# Designing a Minibinder Against a DUF4440 Domain-Containing Protein

The target is a DUF4440 domain-containing protein from Pseudooceanicola.

Target sequence: MLETIEKTLWARERDLWTGAIECCAERIAPFCLMAFPGAGILRGKEIIEGLKSAPRWYAVKMSGQKVSEHHGAAVLAYRAEARRPRDDEPYNCLCTSCWVVRRGSWQMIQHHQTPEAMLAEMPAPDMLAGLGAAMAASA

Starting minibinder: NDLDLSGKPLTEEQFAAFLIAARNFMYYQKNGTLPFSYGSGGGSDDEDLKEFIEDAKIAAKMKKHLTPEQKKELKEMVEEYKKQ

Backbone model:
Amino acid sequence: MLETIEKTLWARERDLWTGAIECCAERIAPFCLMAFPGAGILRGKEIIEGLKSAPRWYAVKMSGQKVSEHHGAAVLAYRAEARRPRDDEPYNCLCTSCWVVRRGSWQMIQHHQTPEAMLAEMPAPDMLAGLGAAMAASA
Amino acid sequence: NDLDLSGKPLTEEQFAAFLIAARNFMYYQKNGTLPFSYGSGGGSDDEDLKEFIEDAKIAAKMKKHLTPEQKKELKEMVEEYKKQ
């Protein structure tokens, strides 16, 4: 993946969090699929309506970024820490997105969020609890 | 929306999009099949081919607006692709 392409894709990904809804509408393909906690699976115009119905994030911090490109589709994976005025605590999630080029511009065709708070609520399996402690002690 | 290229060189974002479109075209020339990115839209094979042709036309217009540095980078990508 060329460095110029990666730089562009991360900038467009950030804009989908903090950018104007009109810019998002231009960059989300009409057949794009997204999966959100709570809102479920949305396609195309449903995604835009969902963005209009919620406050925009004023900041996003991305970490653990990885990019993979194959046959014209670019997949981004990252951790997001997003903030908006009504929330005292940031929203933290693991994300994937897929981008393609259509009509001379980048368009998103897939996005997924897994909130880290949901992962923290999962009970630890008893059969694995001892393994985790053993691995930490052997470090 | 930003494809009015009247005498202006490509922006960095436009050039990144152009490079992908150029690789998609080379993939099609080599393999005789559309790249994966055109199969994911839920359209028929004919609709996918029409979209690909339109994207290739747009890429051809964009090619006329490369800076000398962008032309060098394109040439390097094409040479690397041919080695595969």

Every structure here is a computed model, and every change in binding is a computer's estimate from those modelled interfaces, not a laboratory measurement.

## 1. N24->I and E51->W

The starting design is the first running best. Binder N24, on helix 1, only grazes target residues H71 and G72. Binder E51, on helix 3, forms a salt bridge with target R102. The mutant puts isoleucine at 24 and tryptophan at 51.

The predicted affinity of the N24->I, E51->W variant, set against the running best, comes out behind, so the starting design stays. The model does not settle on a dependable placement for either new side chain. One plausible reason is charge: tryptophan has none to offer R102.

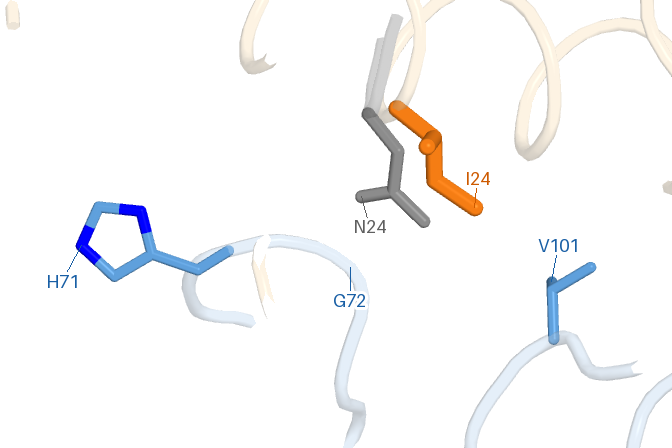
Close-up of N24->I, with the old side chain in gray, the new one in orange and target residues H71, G72 and V101 in blue. Here and below, any dashes link polar atoms that lie close in one sampled model; the description keeps to bonds found in a majority of the models.

## 2. E12->A and I58->R

Binder E12, on helix 1, makes a salt bridge with target K7. Binder I58, on helix 3, rests against target R103. This mutant replaces the glutamate with alanine and the isoleucine with arginine.

Our calculations indicate that E12->A with I58->R disfavors complex formation with the target, and neither substitution is kept. The new side chains have no reliable modelled position, so their contacts can't be read. Still, the I58->R substitution brings a positive charge toward a target residue that is already positive, which may well contribute.

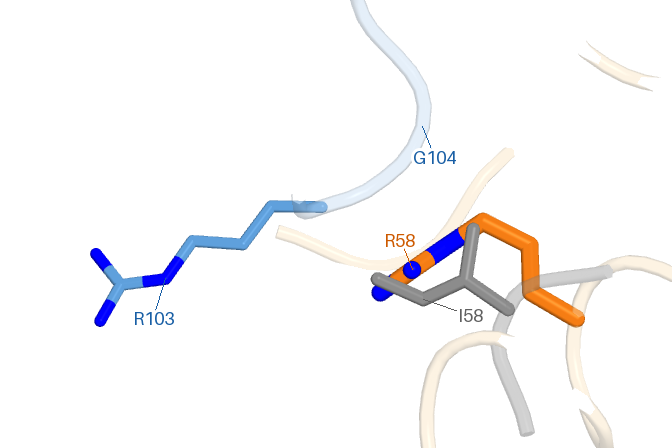
Close-up of I58->R beside target residues R103 and G104.

## 3. E12->D and L19->I

E12 comes up again, this time changing to aspartate, which keeps the negative charge that pairs with target K7. Alongside it, binder L19, a helix 1 residue that packs against target L2, becomes isoleucine.

Scoring of E12->D with L19->I against the target places it about level with the running best in predicted binding. The running best is unchanged. The modelled positions of the new side chains are uncertain, but both swaps preserve the basic chemistry, acid for acid and nonpolar for nonpolar, which probably explains the small effect.

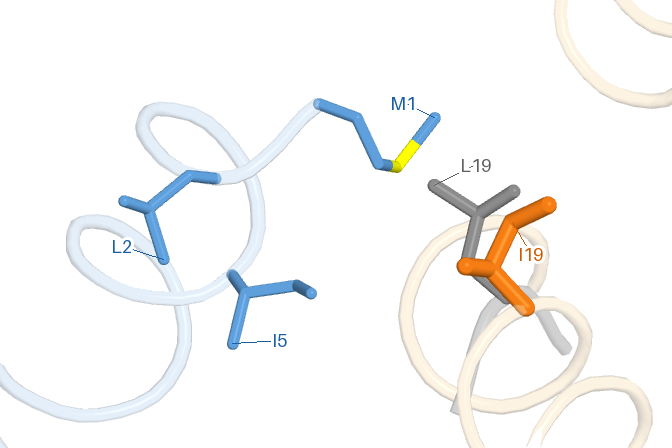
Close-up of L19->I with target residues M1, L2 and I5.

## 4. E13->D and I20->V

Both positions are on helix 1. Binder E13 packs against target T8 and R12 and forms a salt bridge with R12. Binder I20 sits in a nonpolar patch made by target I5, V101 and W106. The mutant shortens both side chains, to aspartate and valine.

The predicted affinity of the E13->D, I20->V variant, set against the running best, comes out ahead. Both substitutions are carried forward. D13 keeps the salt bridge with R12 but no longer packs against T8, while V20 touches the same three residues as before. These contacts don't explain the gain, and the pair doesn't show which substitution matters.

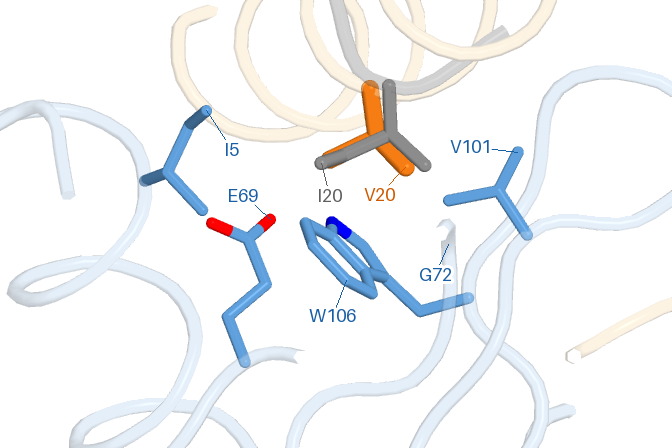
Close-up of I20->V with target residues I5, E69, G72, V101 and W106.

## 5. A16->S and A21->L

Binder A16, on helix 1, packs against target T8 and W106. Its near neighbor A21 has no steady contact with the target. The mutant introduces a small polar serine at 16 and a larger nonpolar leucine at 21.

Our calculations indicate that A16->S with A21->L strongly favors complex formation with the target, a large predicted gain, and the pair joins the running best. S16 now hydrogen bonds to T8 and W106 and packs against T4, I5 and T8. L21 reaches V101. On helix 3, the D55 side chain gains a hydrogen bond to the backbone of G104, and I58 packs against G104. Some contacts disappear: A17 with W106, L19 with I5, and a backbone-to-backbone hydrogen bond between S37 and H71. The new polar and nonpolar contacts together may account for the gain, though their shares can't be separated.

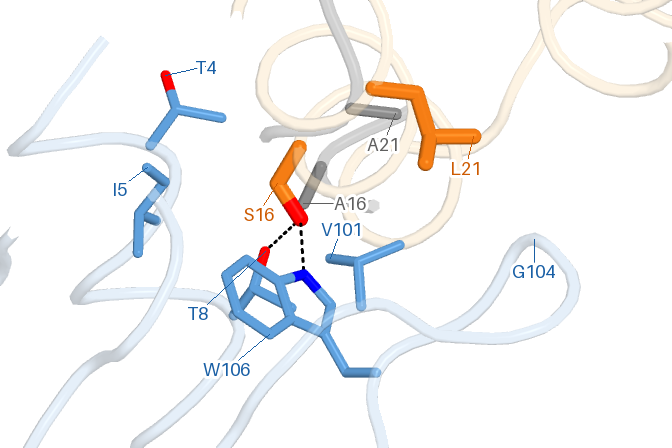
Close-up of A16->S and A21->L with target residues T4, I5, T8, V101, G104 and W106.

## 6. E12->K and A17->R

In the current running best, binder E12 only brushes target T4, K7 and T8. Binder A17, farther along helix 1, packs against target V101. The mutant gives both positions long, positively charged side chains.

Scoring of E12->K with A17->R against the target places it far below the running best in predicted binding, and both are dropped. Neither new side chain has a trustworthy modelled position. A likely factor is the charge introduced at 17, where a small nonpolar residue had faced a nonpolar valine.

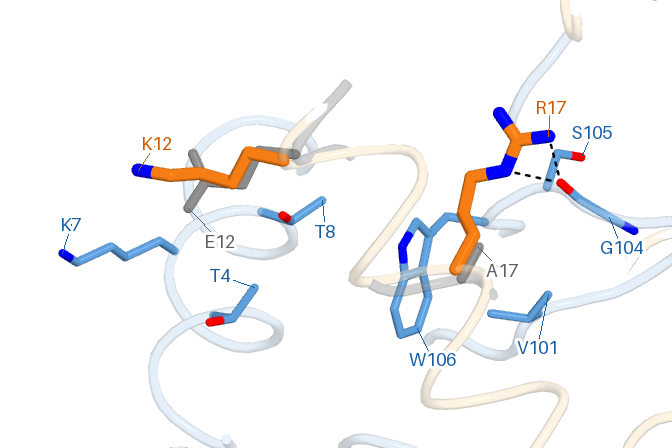
Close-up of A17->R and E12->K with target residues T4, K7, T8, V101, G104, S105 and W106.

## 7. A17->G and F36->Q

A17, still packed against target V101, now loses its methyl group by becoming glycine. Binder F36, on helix 2, packs against target A73 and becomes glutamine.

The predicted affinity of the A17->G, F36->Q variant, set against the running best, comes out far behind. Neither substitution carries forward. G17 retains only a faint touch on V101 and W106, and Q36 packs against H71 instead of A73. S37 gains hydrogen bonds to the backbone of H71 and packs against A73, but D55 and I58 lose their contacts with G104. The loss of nonpolar surface at both positions is a reasonable explanation.

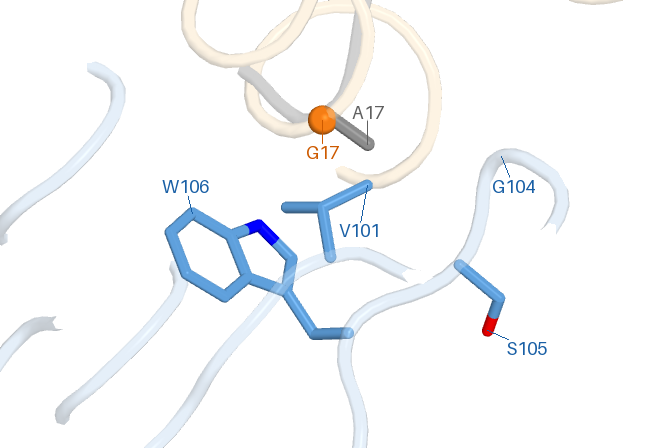
Close-up of A17->G with target residues V101, G104, S105 and W106.

## 8. D13->E and R23->E

Binder D13 packs against target T8 and holds a salt bridge with target R12. Binder R23, also on helix 1, packs against target M1 and forms a salt bridge with target E69. Both become glutamate, which preserves the charge at 13 and reverses it at 23.

Our calculations indicate that D13->E with R23->E disfavors complex formation with the target, so the running best stands. E13 makes the same contacts as D13. E23 still packs against M1 but now sits near E69 with a matching negative charge, and that repulsion is the likelier source of the loss.

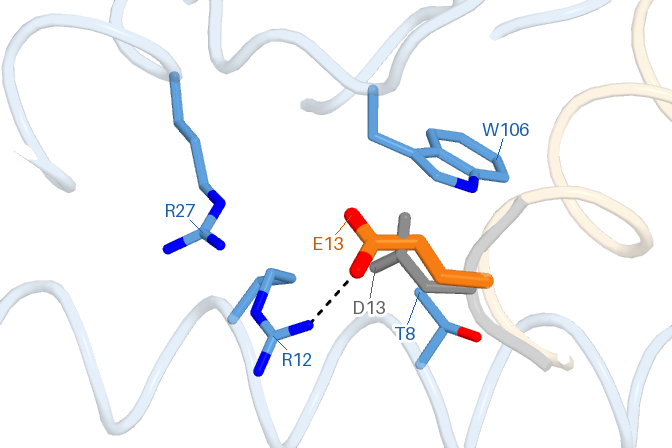
Close-up of D13->E with target residues T8, R12, R27 and W106.

## 9. D13->S and S37->V

Here D13 loses its charge and becomes serine. On helix 2, binder S37 packs against target V100 and its backbone hydrogen bonds to target R102. It becomes valine.

Scoring of D13->S with S37->V against the target places it about level with the running best in predicted binding, and neither substitution is adopted. S13 replaces the salt bridge to R12 with a hydrogen bond. V37 packs against G72, A73 and V100 but loses the bond to R102. F36 gains packing on H70, while Y38 leaves R102 and E51 loses a salt bridge with R103. Added nonpolar contact may be offsetting lost charge pairing.

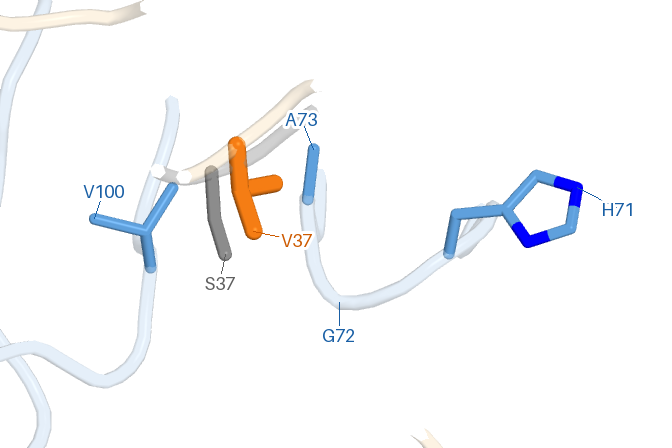
Close-up of S37->V with target residues H71, G72, A73 and V100.

## 10. L19->F and Y27->Q

Binder L19 packs against target M1 in the running best. Binder Y27, toward the end of helix 1, packs against target H71. The mutant makes 19 aromatic and takes the aromatic ring away from 27.

The predicted affinity of the L19->F, Y27->Q variant, set against the running best, comes out behind, and the running best is retained. F19 still packs against M1, but Q27 hardly meets H71. F15 gains contact with M1 and A17 with S105, while S16 loses its contacts with T8 and S37 its backbone bond to R102. Losing the ring beside H71 is one plausible cost.

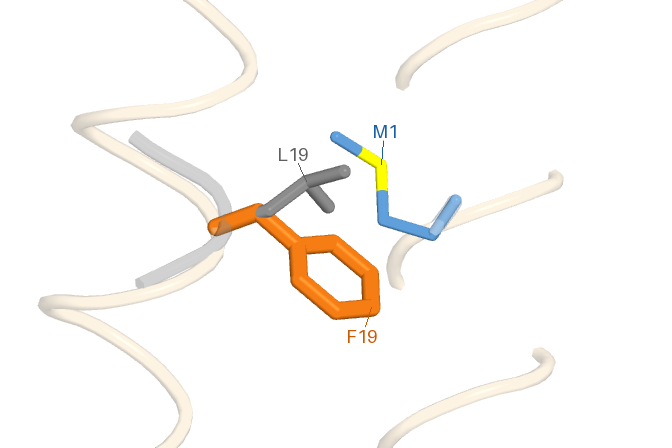
Close-up of L19->F with target residue M1.

## 11. V20->Y and F36->Y

Binder V20 packs against target I5, V101 and W106, and binder F36 against target A73. Both become tyrosine, which adds considerable size at 20 and just a hydroxyl group at 36.

Our calculations indicate that V20->Y with F36->Y strongly disfavors complex formation with the target. Both are set aside. Y20 actually gains contacts, reaching M1, E69 and G72 and hydrogen bonding to E69 and to the backbone of A73 and A74. Y36 shifts its packing from A73 to H71 and gains a backbone-to-backbone bond there. S37 and Y38 lose contact with R102. The contacts don't explain so large a drop, although the extra bulk at 20 may be costly.

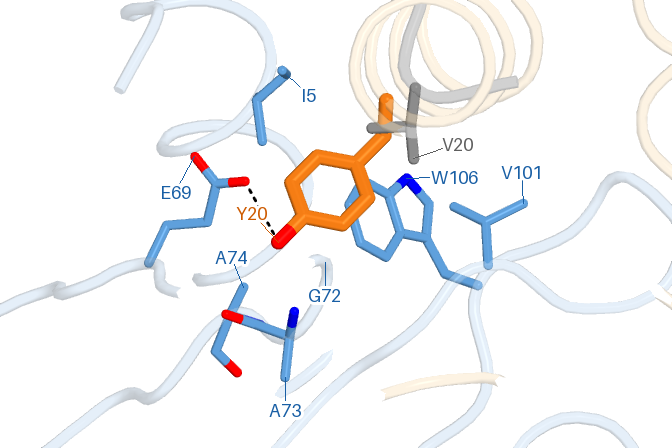
Close-up of V20->Y with target residues I5, E69, G72, A73, A74, V101 and W106.

## 12. D13->Q and D55->Y

Two acids change at once. D13 pairs with target R12 and packs against T8. Binder D55, on helix 3, packs against target R103, and its side chain hydrogen bonds to the backbone of R103 and G104. They become glutamine and tyrosine, both uncharged.

Scoring of D13->Q with D55->Y against the target places it far below the running best in predicted binding, so both aspartates remain. The new side chains can't be placed with confidence. The shared feature is the loss of negative charge near target arginines, which probably hurts.

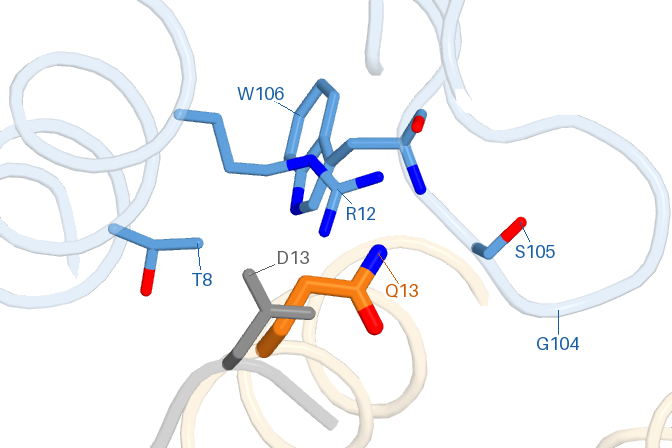
Close-up of D13->Q with target residues T8, R12, G104, S105 and W106.

## 13. S37->V and M77->L

S37->V returns with a different partner. S37 still packs against target V100 and hydrogen bonds through its backbone to target R102. Binder M77, on helix 4, packs against target M1 and becomes leucine.

The predicted affinity of the S37->V, M77->L variant, set against the running best, comes out ahead, and both substitutions are carried forward. V37 packs against G72, A73 and V100, and L77 keeps its contact with M1. The backbone bond to R102 is lost, as are S16 packing on T8, Y38 packing on R102 and a hydrogen bond from E73 to T4. Broader nonpolar contact at 37 may help, but the pair leaves the credit shared.

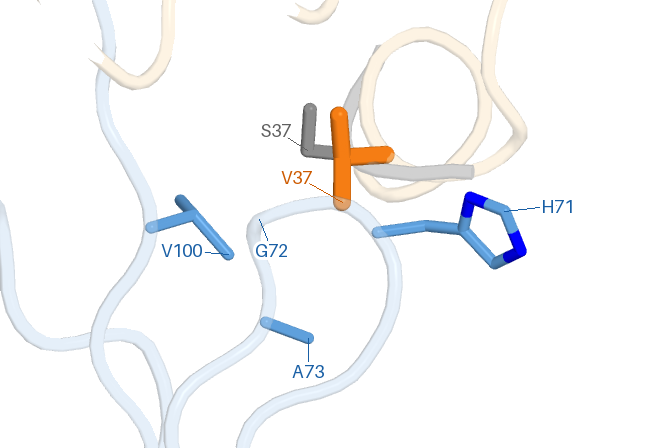
Close-up of S37->V with target residues H71, G72, A73 and V100.

## 14. A17->K and L19->Q

A17 packs against target V101 and L19 against target M1. The mutant makes both helix 1 positions polar, with lysine at 17 and glutamine at 19.

Our calculations indicate that A17->K with L19->Q strongly disfavors complex formation with the target, and the running best is unchanged. Neither new side chain settles into a dependable modelled position. Polar groups replacing nonpolar ones beside V101 and M1 offer a simple explanation.

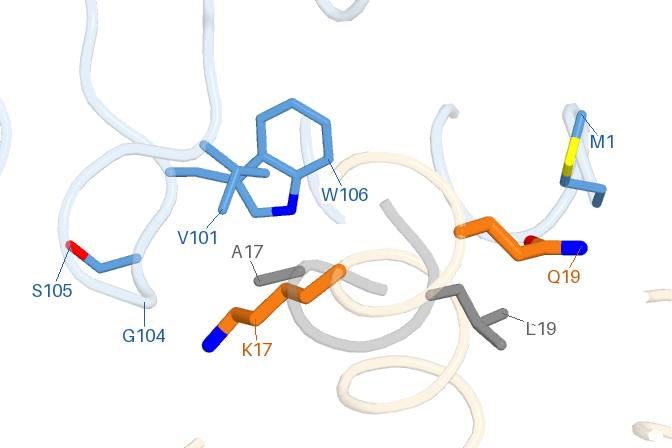
Close-up of A17->K and L19->Q with target residues M1, V101, G104, S105 and W106.

## 15. N1->L and I58->Y

Binder N1, in the loop at the start of the chain, makes only slight contact with target R103. Binder I58 packs against target R103 and G104. They become leucine and tyrosine.

Scoring of N1->L with I58->Y against the target places it below the running best in predicted binding, and neither is kept. L1 touches R103 as lightly as before, and Y58 packs against the same two residues as the isoleucine. D13 gains packing on R12, while V37 loses G72. These small shifts don't explain the result.

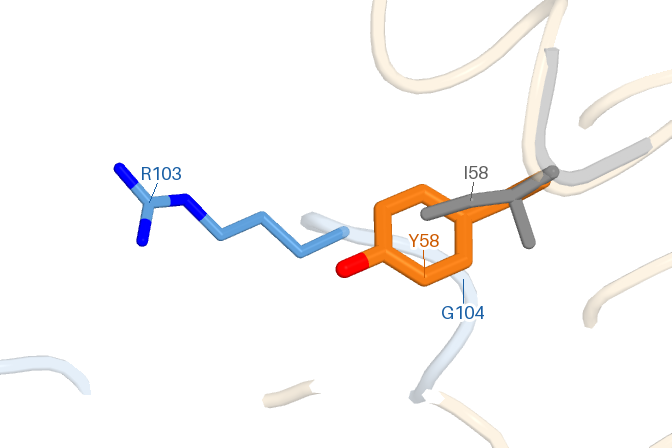
Close-up of I58->Y with target residues R103 and G104.

## 16. Y27->M and E73->L

Y27, packed against target H71, becomes methionine, which is nonpolar but has no ring. Binder E73, on helix 4, has a marginal contact with target T4 and becomes leucine.

The predicted affinity of the Y27->M, E73->L variant, set against the running best, comes out behind, so both original residues stay. M27 still packs against H71, and L73 has no lasting contact with the target. The missing aromatic ring at 27 may matter, but E73->L could also contribute.

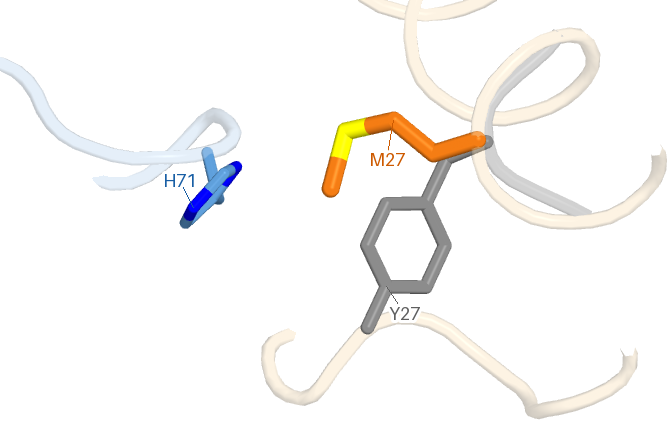
Close-up of Y27->M with target residue H71.

## 17. V37->Y and G41->K

Binder V37 packs against target G72, A73 and V100. Binder G41, in a loop, lightly touches target F31. The mutant places a large aromatic residue at 37 and a positive charge at 41.

Our calculations indicate that V37->Y with G41->K disfavors complex formation with the target, and the running best remains. Y37 packs against V100 and R102 but leaves G72 and A73. K41 lies near R102, which is also positive. A17 gains S105, but F36 loses A73, E51 loses its salt bridge with R103, and D55 loses its bond to the backbone of G104. Repulsion between K41 and R102 is a plausible contributor.

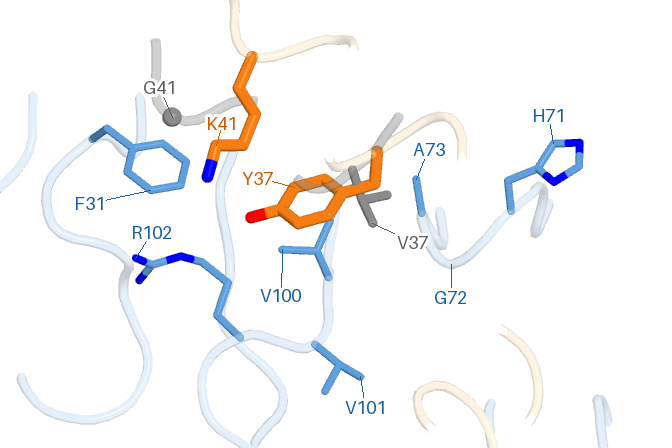
Close-up of V37->Y and G41->K with target residues F31, H71, G72, A73, V100, V101 and R102.

## The overall best

The overall best is the mutant from trial 13. It carries E13->D, A16->S, I20->V, A21->L, S37->V and M77->L, and its predicted binding is far better than the starting design's.

Final binder sequence: NDLDLSGKPLTEDQFSAFLVLARNFMYYQKNGTLPFVYGSGGGSDDEDLKEFIEDAKIAAKMKKHLTPEQKKELKELVEEYKKQ

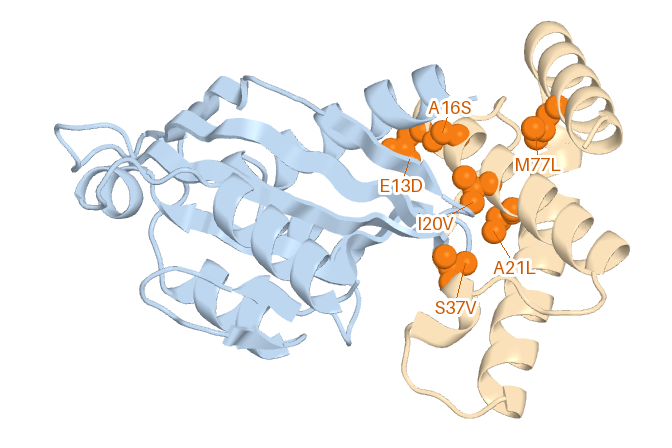
The whole final complex, with the target in pale blue, the binder in pale orange and the side chains that differ from the start shown as orange spheres.

## What this target wants from a binder

The predictions favor a helix 1 with a compact nonpolar face. Position 17 gives the most consistent signal: arginine, glycine and lysine all appear in mutants that fall far behind, each with a different partner, so alanine looks best there. Valine at 20 and leucine at 21 suit the area around V101, while tyrosine at 20 belongs to a heavily losing pair. Position 19 seems to want a nonpolar side chain, with serine at 16 adding hydrogen bonds to T8 and W106.

Charge should complement the target. The predictions favor acids at 13, 51 and 55, facing R12, R102 and R103, and a positive residue at 23, facing E69. Position 13 carries some doubt, since serine there came out even alongside S37->V. Added positive charge near R102 or R103 is best avoided.

Around H71 and A73, the predictions favor tyrosine at 27, phenylalanine at 36 and valine at 37. Isoleucine at 58 and leucine at 77 complete the nonpolar contacts, with R103 and G104 and with M1. Because every mutant changed two positions, these remain working preferences. More contacts alone are also a poor guide, as tyrosine at 20 shows.